Substitutions in a minibinder against monooxygenase ycnE

The target was monooxygenase ycnE from Rothia.

Target sequence: MIGVYAGVSVKPEHVEEFLASTPALVEASRKDAGNISYDFGPATGVPPAGEPRVFAFIERWESQQALEAHMATEHFGTAVKTWEPLLAAELDVRIFEM

Starting binder sequence: LERLERLIEELRRADPEEVVRVADEALRILVSEGFLSRELYEVMRRHLRENDGADVLRAQNYQFLKAVALRVRAERERRAAQ

Predicted complex (target, then binder):
Amino acid sequence: MIGVYAGVSVKPEHVEEFLASTPALVEASRKDAGNISYDFGPATGVPPAGEPRVFAFIERWESQQALEAHMATEHFGTAVKTWEPLLAAELDVRIFEM
Amino acid sequence: LERLERLIEELRRADPEEVVRVADEALRILVSEGFLSRELYEVMRRHLRENDGADVLRAQNYQFLKAVALRVRAERERRAAQ
């Protein structure tokens, strides 16, 4: 079983646009073969004004192969392309054996 | 692994006309080294043919290749620890 943490740092002026994109990605990702769970939420705490907003995707996949197939989907590609101008930093992706 | 990581960095900043070449080279290295199935390579390559936007291709291949590279590095570290 593979666990995934994907940390997302969003420019504060783009938070609404970013959040608008996430329900479709979550719904589609939960239907991807080998998905065990796919959850999204904000980091706790309120950042200072003007600082990036931090969110995370917390995921579980049956295998590394399932994770990599998910990243090859059209809904994944659309999401990361949409996010590119909205993020304050590159995605912080960490993969865990569990 | 160094060549793969260099190509991933090139992909991040590649001009639109270079995106297809750089991504395909990285994917072929992974297939030839046994780290990526031919089936999944063909899925990623189909995106290269069917997608009109270089930005979608760059973003998706960048994230995909970063995840695979993390797996390759982890595998090398396990072998080195044995």

Every structure and binding outcome here was predicted by computation, and none was measured.

The G53D variant's predicted grip on the target was far tighter than the starting design's. Glycine, in a binder loop, had made no steady contact, whereas aspartate formed a salt bridge with target K81, and binder V56 gained contact with target G77. Pairing a negative charge with a lysine already at the interface probably explained the gain. This design became the parent, the base for further substitutions.

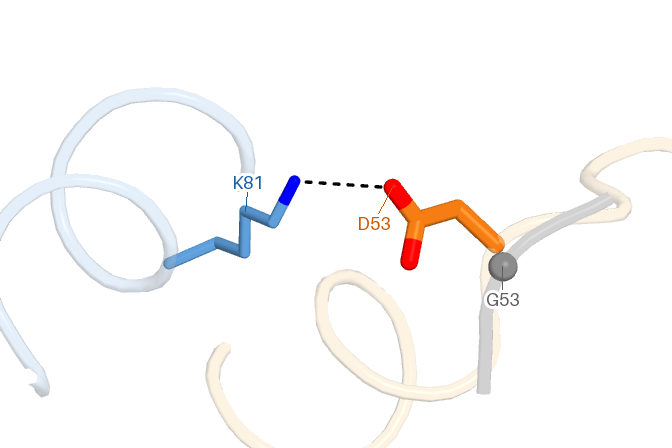
G53D beside target K81, with the old side chain in gray, the new one in orange and the target in blue. Only one of the repeated predictions is pictured each time, with dashes for its possible hydrogen bonds; some don't hold up in repeat predictions, and the text doesn't count them.

The computed verdict on V68W, in binder helix 4, was greatly reduced binding. Valine had rested against target E68, and tryptophan kept that contact while adding a hydrogen bond to it. The contacts did not explain the loss, though the large ring may have been hard to accommodate. The parent kept V68.

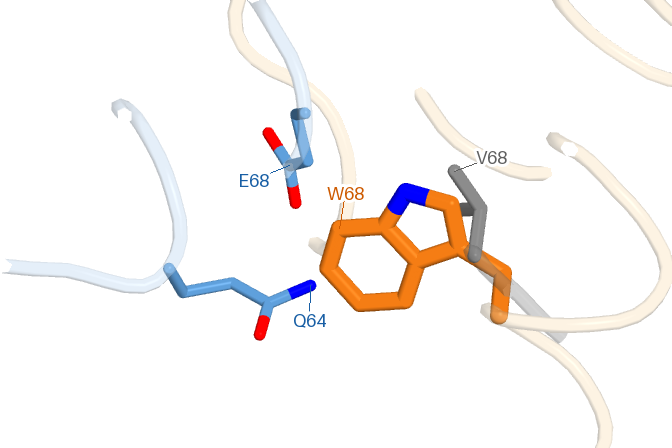
V68W with target Q64 and E68.

For A67V, also in helix 4, the takeaway was that predicted binding improved. Both alanine and valine lay against target M71, so the partner was unchanged, but valine's extra methyl groups may have filled the space beside the methionine more fully. This design became the parent.

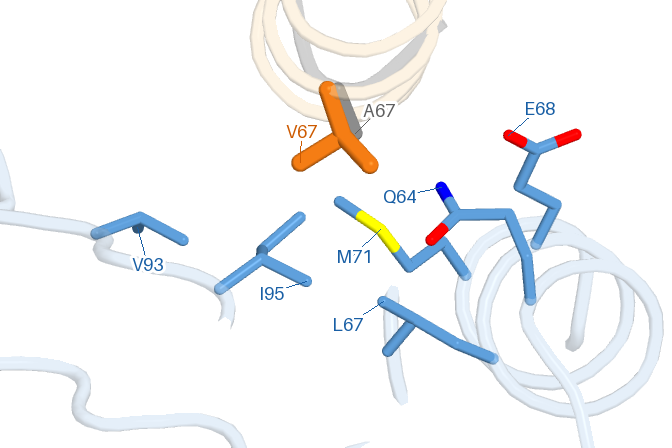
A67V with target M71 and nearby L67, E68, V93 and I95.

The design combining I29L, V56F and L70M had a tighter modelled grip than the parent. In helix 4, V56 had touched target G77 and K81, and the broader phenylalanine also reached E74 and T78. Binder L70 had only grazed target V93 and I95, whereas flexible methionine settled against I95. Position 29, in helix 2, made no steady contact either way.

Elsewhere, binder L40 and Q60 gained packing against target A69 and A72, respectively, while binder R12 lost its salt bridge with target E90. Wider packing plausibly drove the gain, but no single substitution could be credited. All three were carried into the new parent.

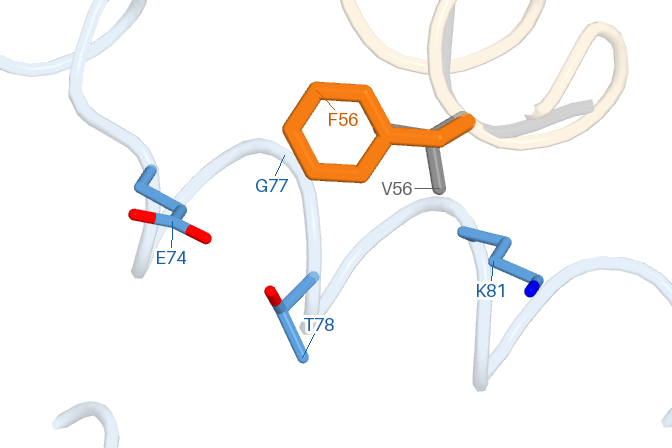
V56F with target E74, G77, T78 and K81.

The verdict on M70P was reduced predicted binding. The contact with target I95 disappeared, as did that between binder Q63 and target V80. Proline lacks both methionine's reach and the backbone hydrogen that helps hold a helix together, so it may also have distorted helix 4. The parent kept M70.

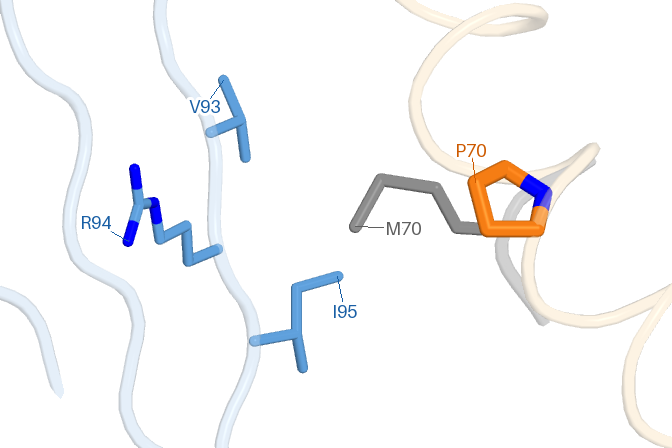
M70P with target V93, R94 and I95.

With L40N, in helix 3, predicted binding deteriorated. Leucine had nestled against target E68 and A69, but asparagine only brushed target Q65 and A69, and binder Q63 lost contact with target L91. A shorter, polar side chain probably covered the carbon atoms of this patch less well. L40 stayed.

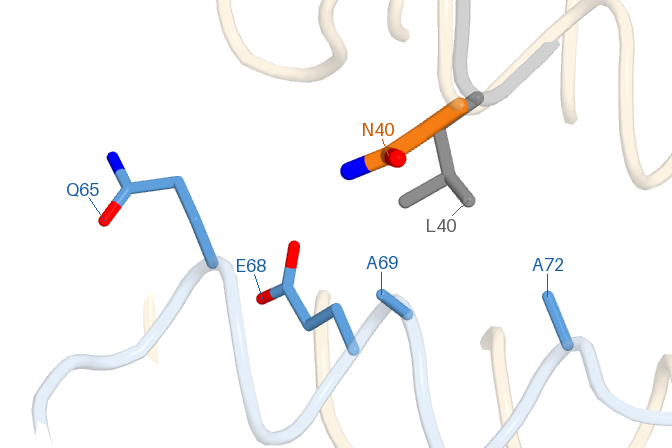
L40N with target Q65, E68, A69 and A72.

The design carrying L40A, H47L and R78N was predicted to grip more loosely than the parent. Alanine lost leucine's contacts with target E68 and A69. In helix 3, leucine could not replace the hydrogen bond from H47 to the backbone of target A72, and in helix 4, asparagine gave up the salt bridge from R78 to target E97. Any of these losses could have contributed, and none of the substitutions was kept.

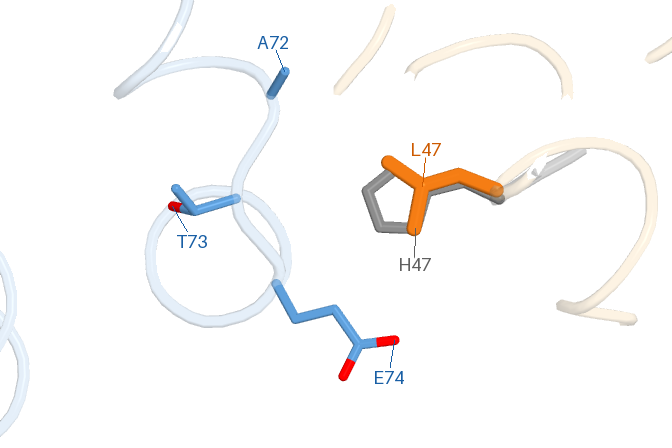
H47L with target A72, T73 and E74.

The computed verdict on A59N, V67M and R71Q together, all in helix 4, was reduced binding. N59 kept alanine's contacts with target V80 and K81 and added E84, while M67 spread beyond target M71 to L67, E68 and I95. Q71 hydrogen-bonded to target Q64 and touched I95, but lost arginine's salt bridge with target E68.

Binder H47 also lost its hydrogen bond, and binder F56 and V68 parted from target K81 and E68, respectively. The new contacts apparently did not make up for those lost, and the parent was retained.

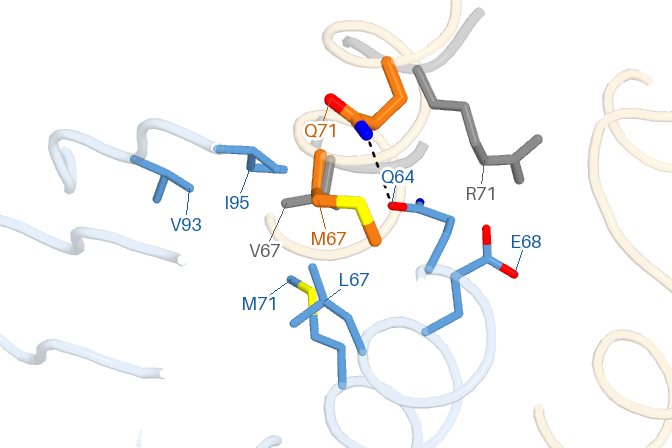
V67M and R71Q with target Q64, L67, E68, M71, V93 and I95.

The takeaway for F56W was that predicted binding held about steady. Tryptophan covered target E74, G77, T78 and K81, as phenylalanine had, and added a hydrogen bond to T78. Such a bond may yield little when it replaces bonds to water. The parent kept F56.

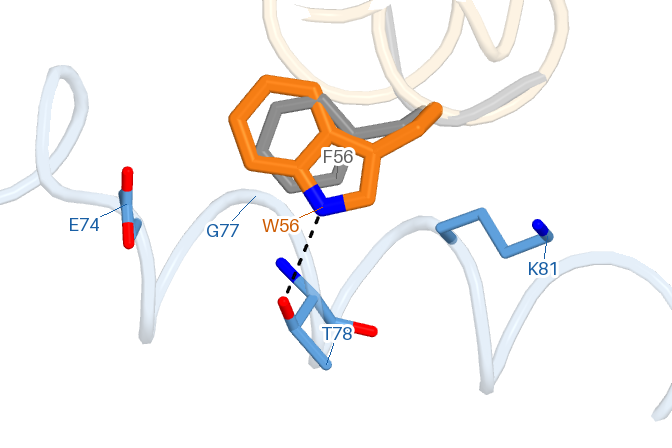
F56W with target E74, G77, T78 and K81.

The E17S variant's modelled grip was about as tight as the parent's. Neither glutamate nor serine at this helix 2 position made steady contact with the target, which probably explained the indifference. The substitution was not carried forward.

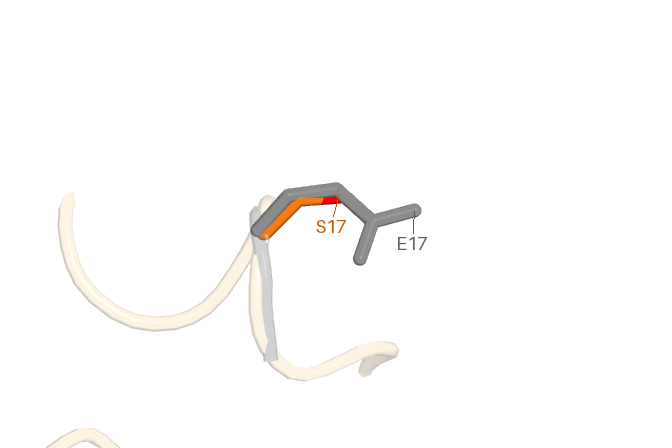
E17S, with no target residue close enough to be drawn.

For F56R, A59T and R71L together, the verdict was reduced predicted binding. R56 formed a salt bridge with target E74 and hydrogen bonds to the backbone of E74 and G77, but lost the ring's packing against E74 and T78. T59 kept target V80 and exchanged contact with K81 for a hydrogen bond to E84. L71 still touched target Q64 but had no charge to pair with E68.

Binder H47 and Q60 also lost their hydrogen bonds to target A72. The responsibility could not be divided among the substitutions, and the parent stood.

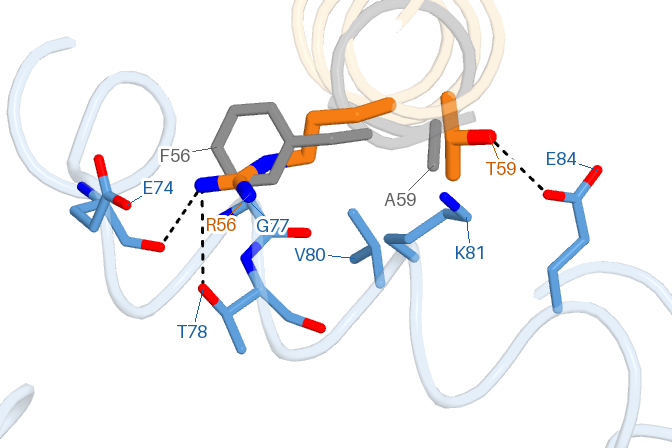
F56R and A59T with target E74, G77, T78, V80, K81 and E84.

With Q60Y, in helix 4, predicted binding deteriorated sharply. Glutamine had hydrogen-bonded to the backbone of target M71, A72 and T73. Tyrosine kept the bonds to M71 and A72 and lay against target F76, G77 and V80, but the T73 bond was lost, as was binder D55's contact with target K81. Glutamine's compact amide probably fitted this stretch of backbone in a way the bulky ring could not. Q60 stayed.

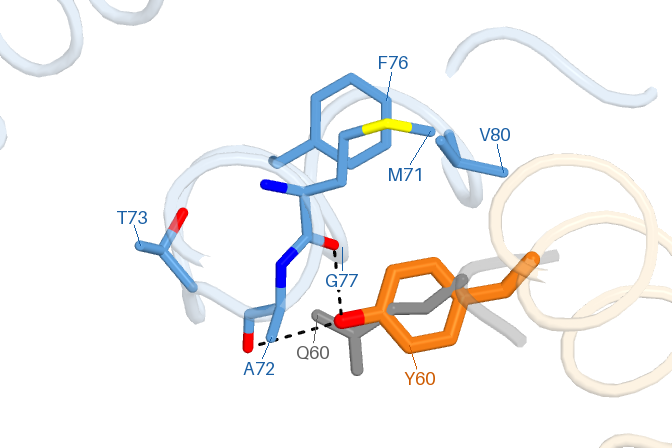
Q60Y with target M71, A72, T73, F76, G77 and V80.

The design with D53L, Q60R and R71V had a far looser predicted grip than the parent. It could not be placed reliably on the target, so its new contacts were unknown. The replaced residues had supplied salt bridges to target K81 and E68 and hydrogen bonds to the target backbone from M71 to T73. Changing them together plausibly removed too much anchoring, and the design was set aside.

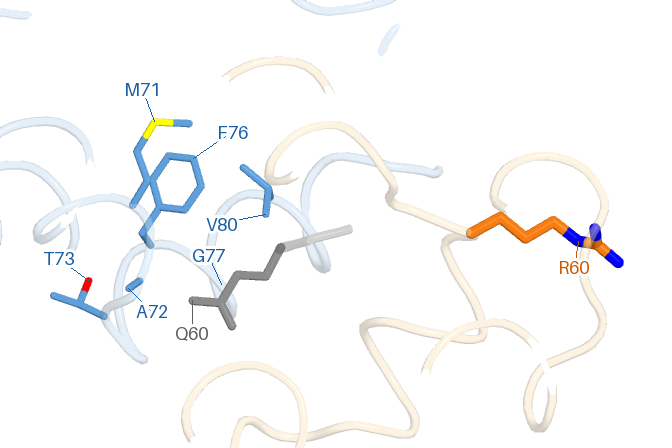
Q60R, with the variant laid onto the parent's pose, beside target M71, A72, T73, F76, G77 and V80.

The computed verdict on V43W, in helix 3, was reduced binding. Valine had scarcely reached target A72, while tryptophan hydrogen-bonded to its backbone. However, binder H47 lost its own bond to that backbone, and binder L40 lost contact with target E68. The ring seemed to gain its place at its neighbors' expense, and the parent kept V43.

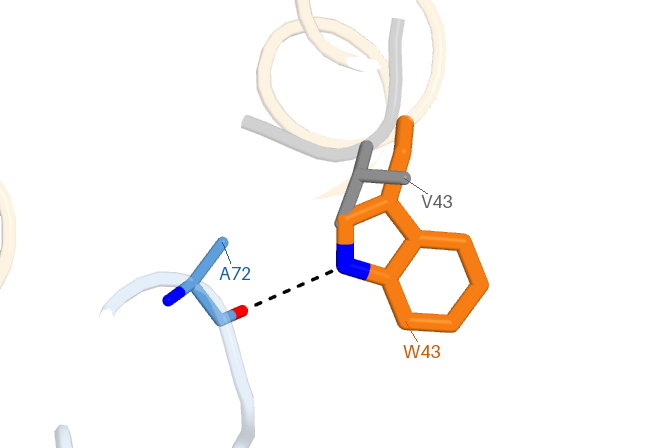
V43W with target A72.

For L40W, H47W and Q63N together, the takeaway was that predicted binding deteriorated greatly. W40 kept target A69 but lost E68, while W47 preserved the bond to target A72 and added contact with E74. In helix 4, Q63 had touched target F76, V80 and L91, but the shorter asparagine reached only F76. Binder F56 and F64 also lost target E74 and M71, respectively. Added bulk and shortened reach may both have disturbed the fit, and the parent was unchanged.

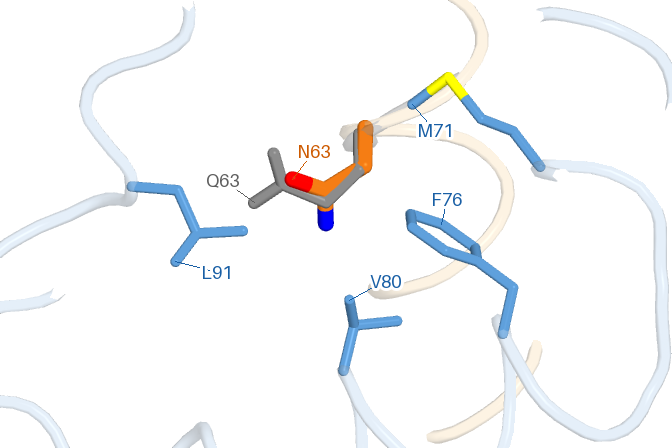
Q63N with target M71, F76, V80 and L91.

The design with L40Y, F56I and V68K was predicted to grip far more loosely than the parent. Y40 hydrogen-bonded to the backbone of target E68 and A69 but lost packing against A69. I56 reached only target G77 and K81, giving up E74 and T78. K68 added a salt bridge with target E68, while binder R71 switched from that glutamate to target E97 and binder M70 lost target I95. Reduced packing and rearranged charge pairs were both plausible causes, and the substitutions were dropped.

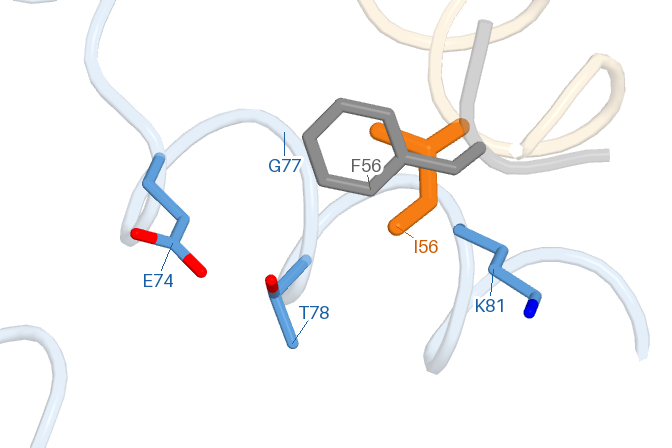
F56I with target E74, G77, T78 and K81.

The verdict on V68R was reduced predicted binding. Arginine replaced valine's packing against target E68 with a salt bridge. Binder R71 again switched from target E68 to E97, and binder Q63 lost target L91. The new charge apparently displaced an existing partner. Taken with the tryptophan result, this suggested that position 68 suited a compact side chain, and V68 stayed.

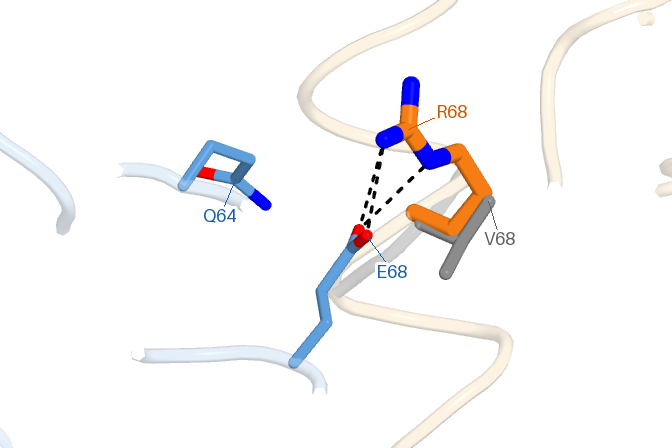
V68R with target Q64 and E68.

With F56Y, predicted binding held roughly steady. Tyrosine lost contact with target E74 but still covered G77, T78 and K81. The flat aromatic face shared by phenylalanine, tryptophan and tyrosine seemed to matter more than the choice of ring. The parent kept F56.

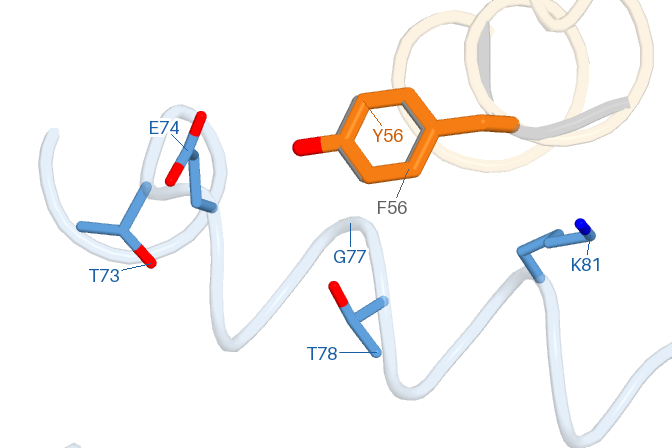
F56Y with target T73, E74, G77, T78 and K81.

The K66Q variant's predicted grip was neither clearly tighter nor looser than the parent's. This helix 4 lysine had formed a salt bridge with target E90, which glutamine only skimmed. The bridge apparently contributed little, perhaps because water competed for both charges. The substitution was not kept.

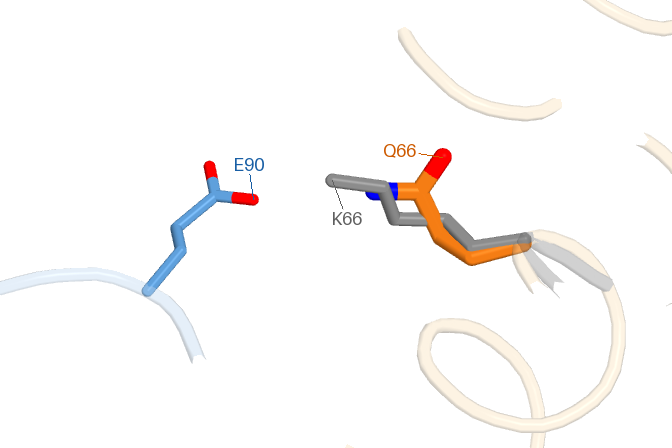
K66Q with target E90.

The best design overall carried I29L, G53D, V56F, A67V and L70M, and was predicted to bind far better than the starting design, with a confidently modelled interface.

Final binder sequence: LERLERLIEELRRADPEEVVRVADEALRLLVSEGFLSRELYEVMRRHLRENDDADFLRAQNYQFLKVVAMRVRAERERRAAQ

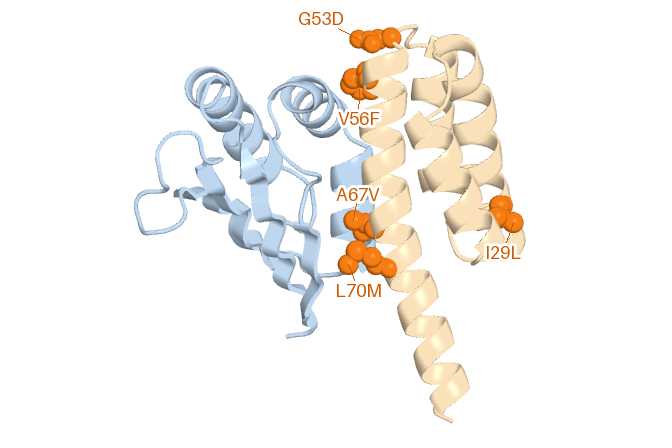
The whole final complex, with the target in pale blue, the binder in pale orange and the side chains that differ from the start as orange spheres.

Against this target, the predictions favored an interface carried by binder helix 4, supported by helix 3 and the loop holding position 53. The clearest gains came from aspartate at 53, paired with target K81, and valine at 67, against target M71. The predictions also favored glutamine at 60 for the target backbone from M71 to T73, leucine at 40 against target E68 and A69, and compact valines at 43 and 68. An aromatic ring at 56 over target G77, T78 and K81, and methionine at 70 against target I95, belonged to the best design, though their benefits were not separated.

Binder H47, Q63, R71 and R78 looked worth preserving for their backbone hydrogen bond, packing and salt bridges, with the caution that they were changed only in combinations. Positions 17 and 66 tolerated the substitutions tried. The predictions argued against proline at 70, a short polar residue at 40, bulky rings at 43, 60 or 68, and a positive charge at 68 competing with binder R71 for target E68. A new hydrogen bond or salt bridge was not favored when it came at the cost of those already in place.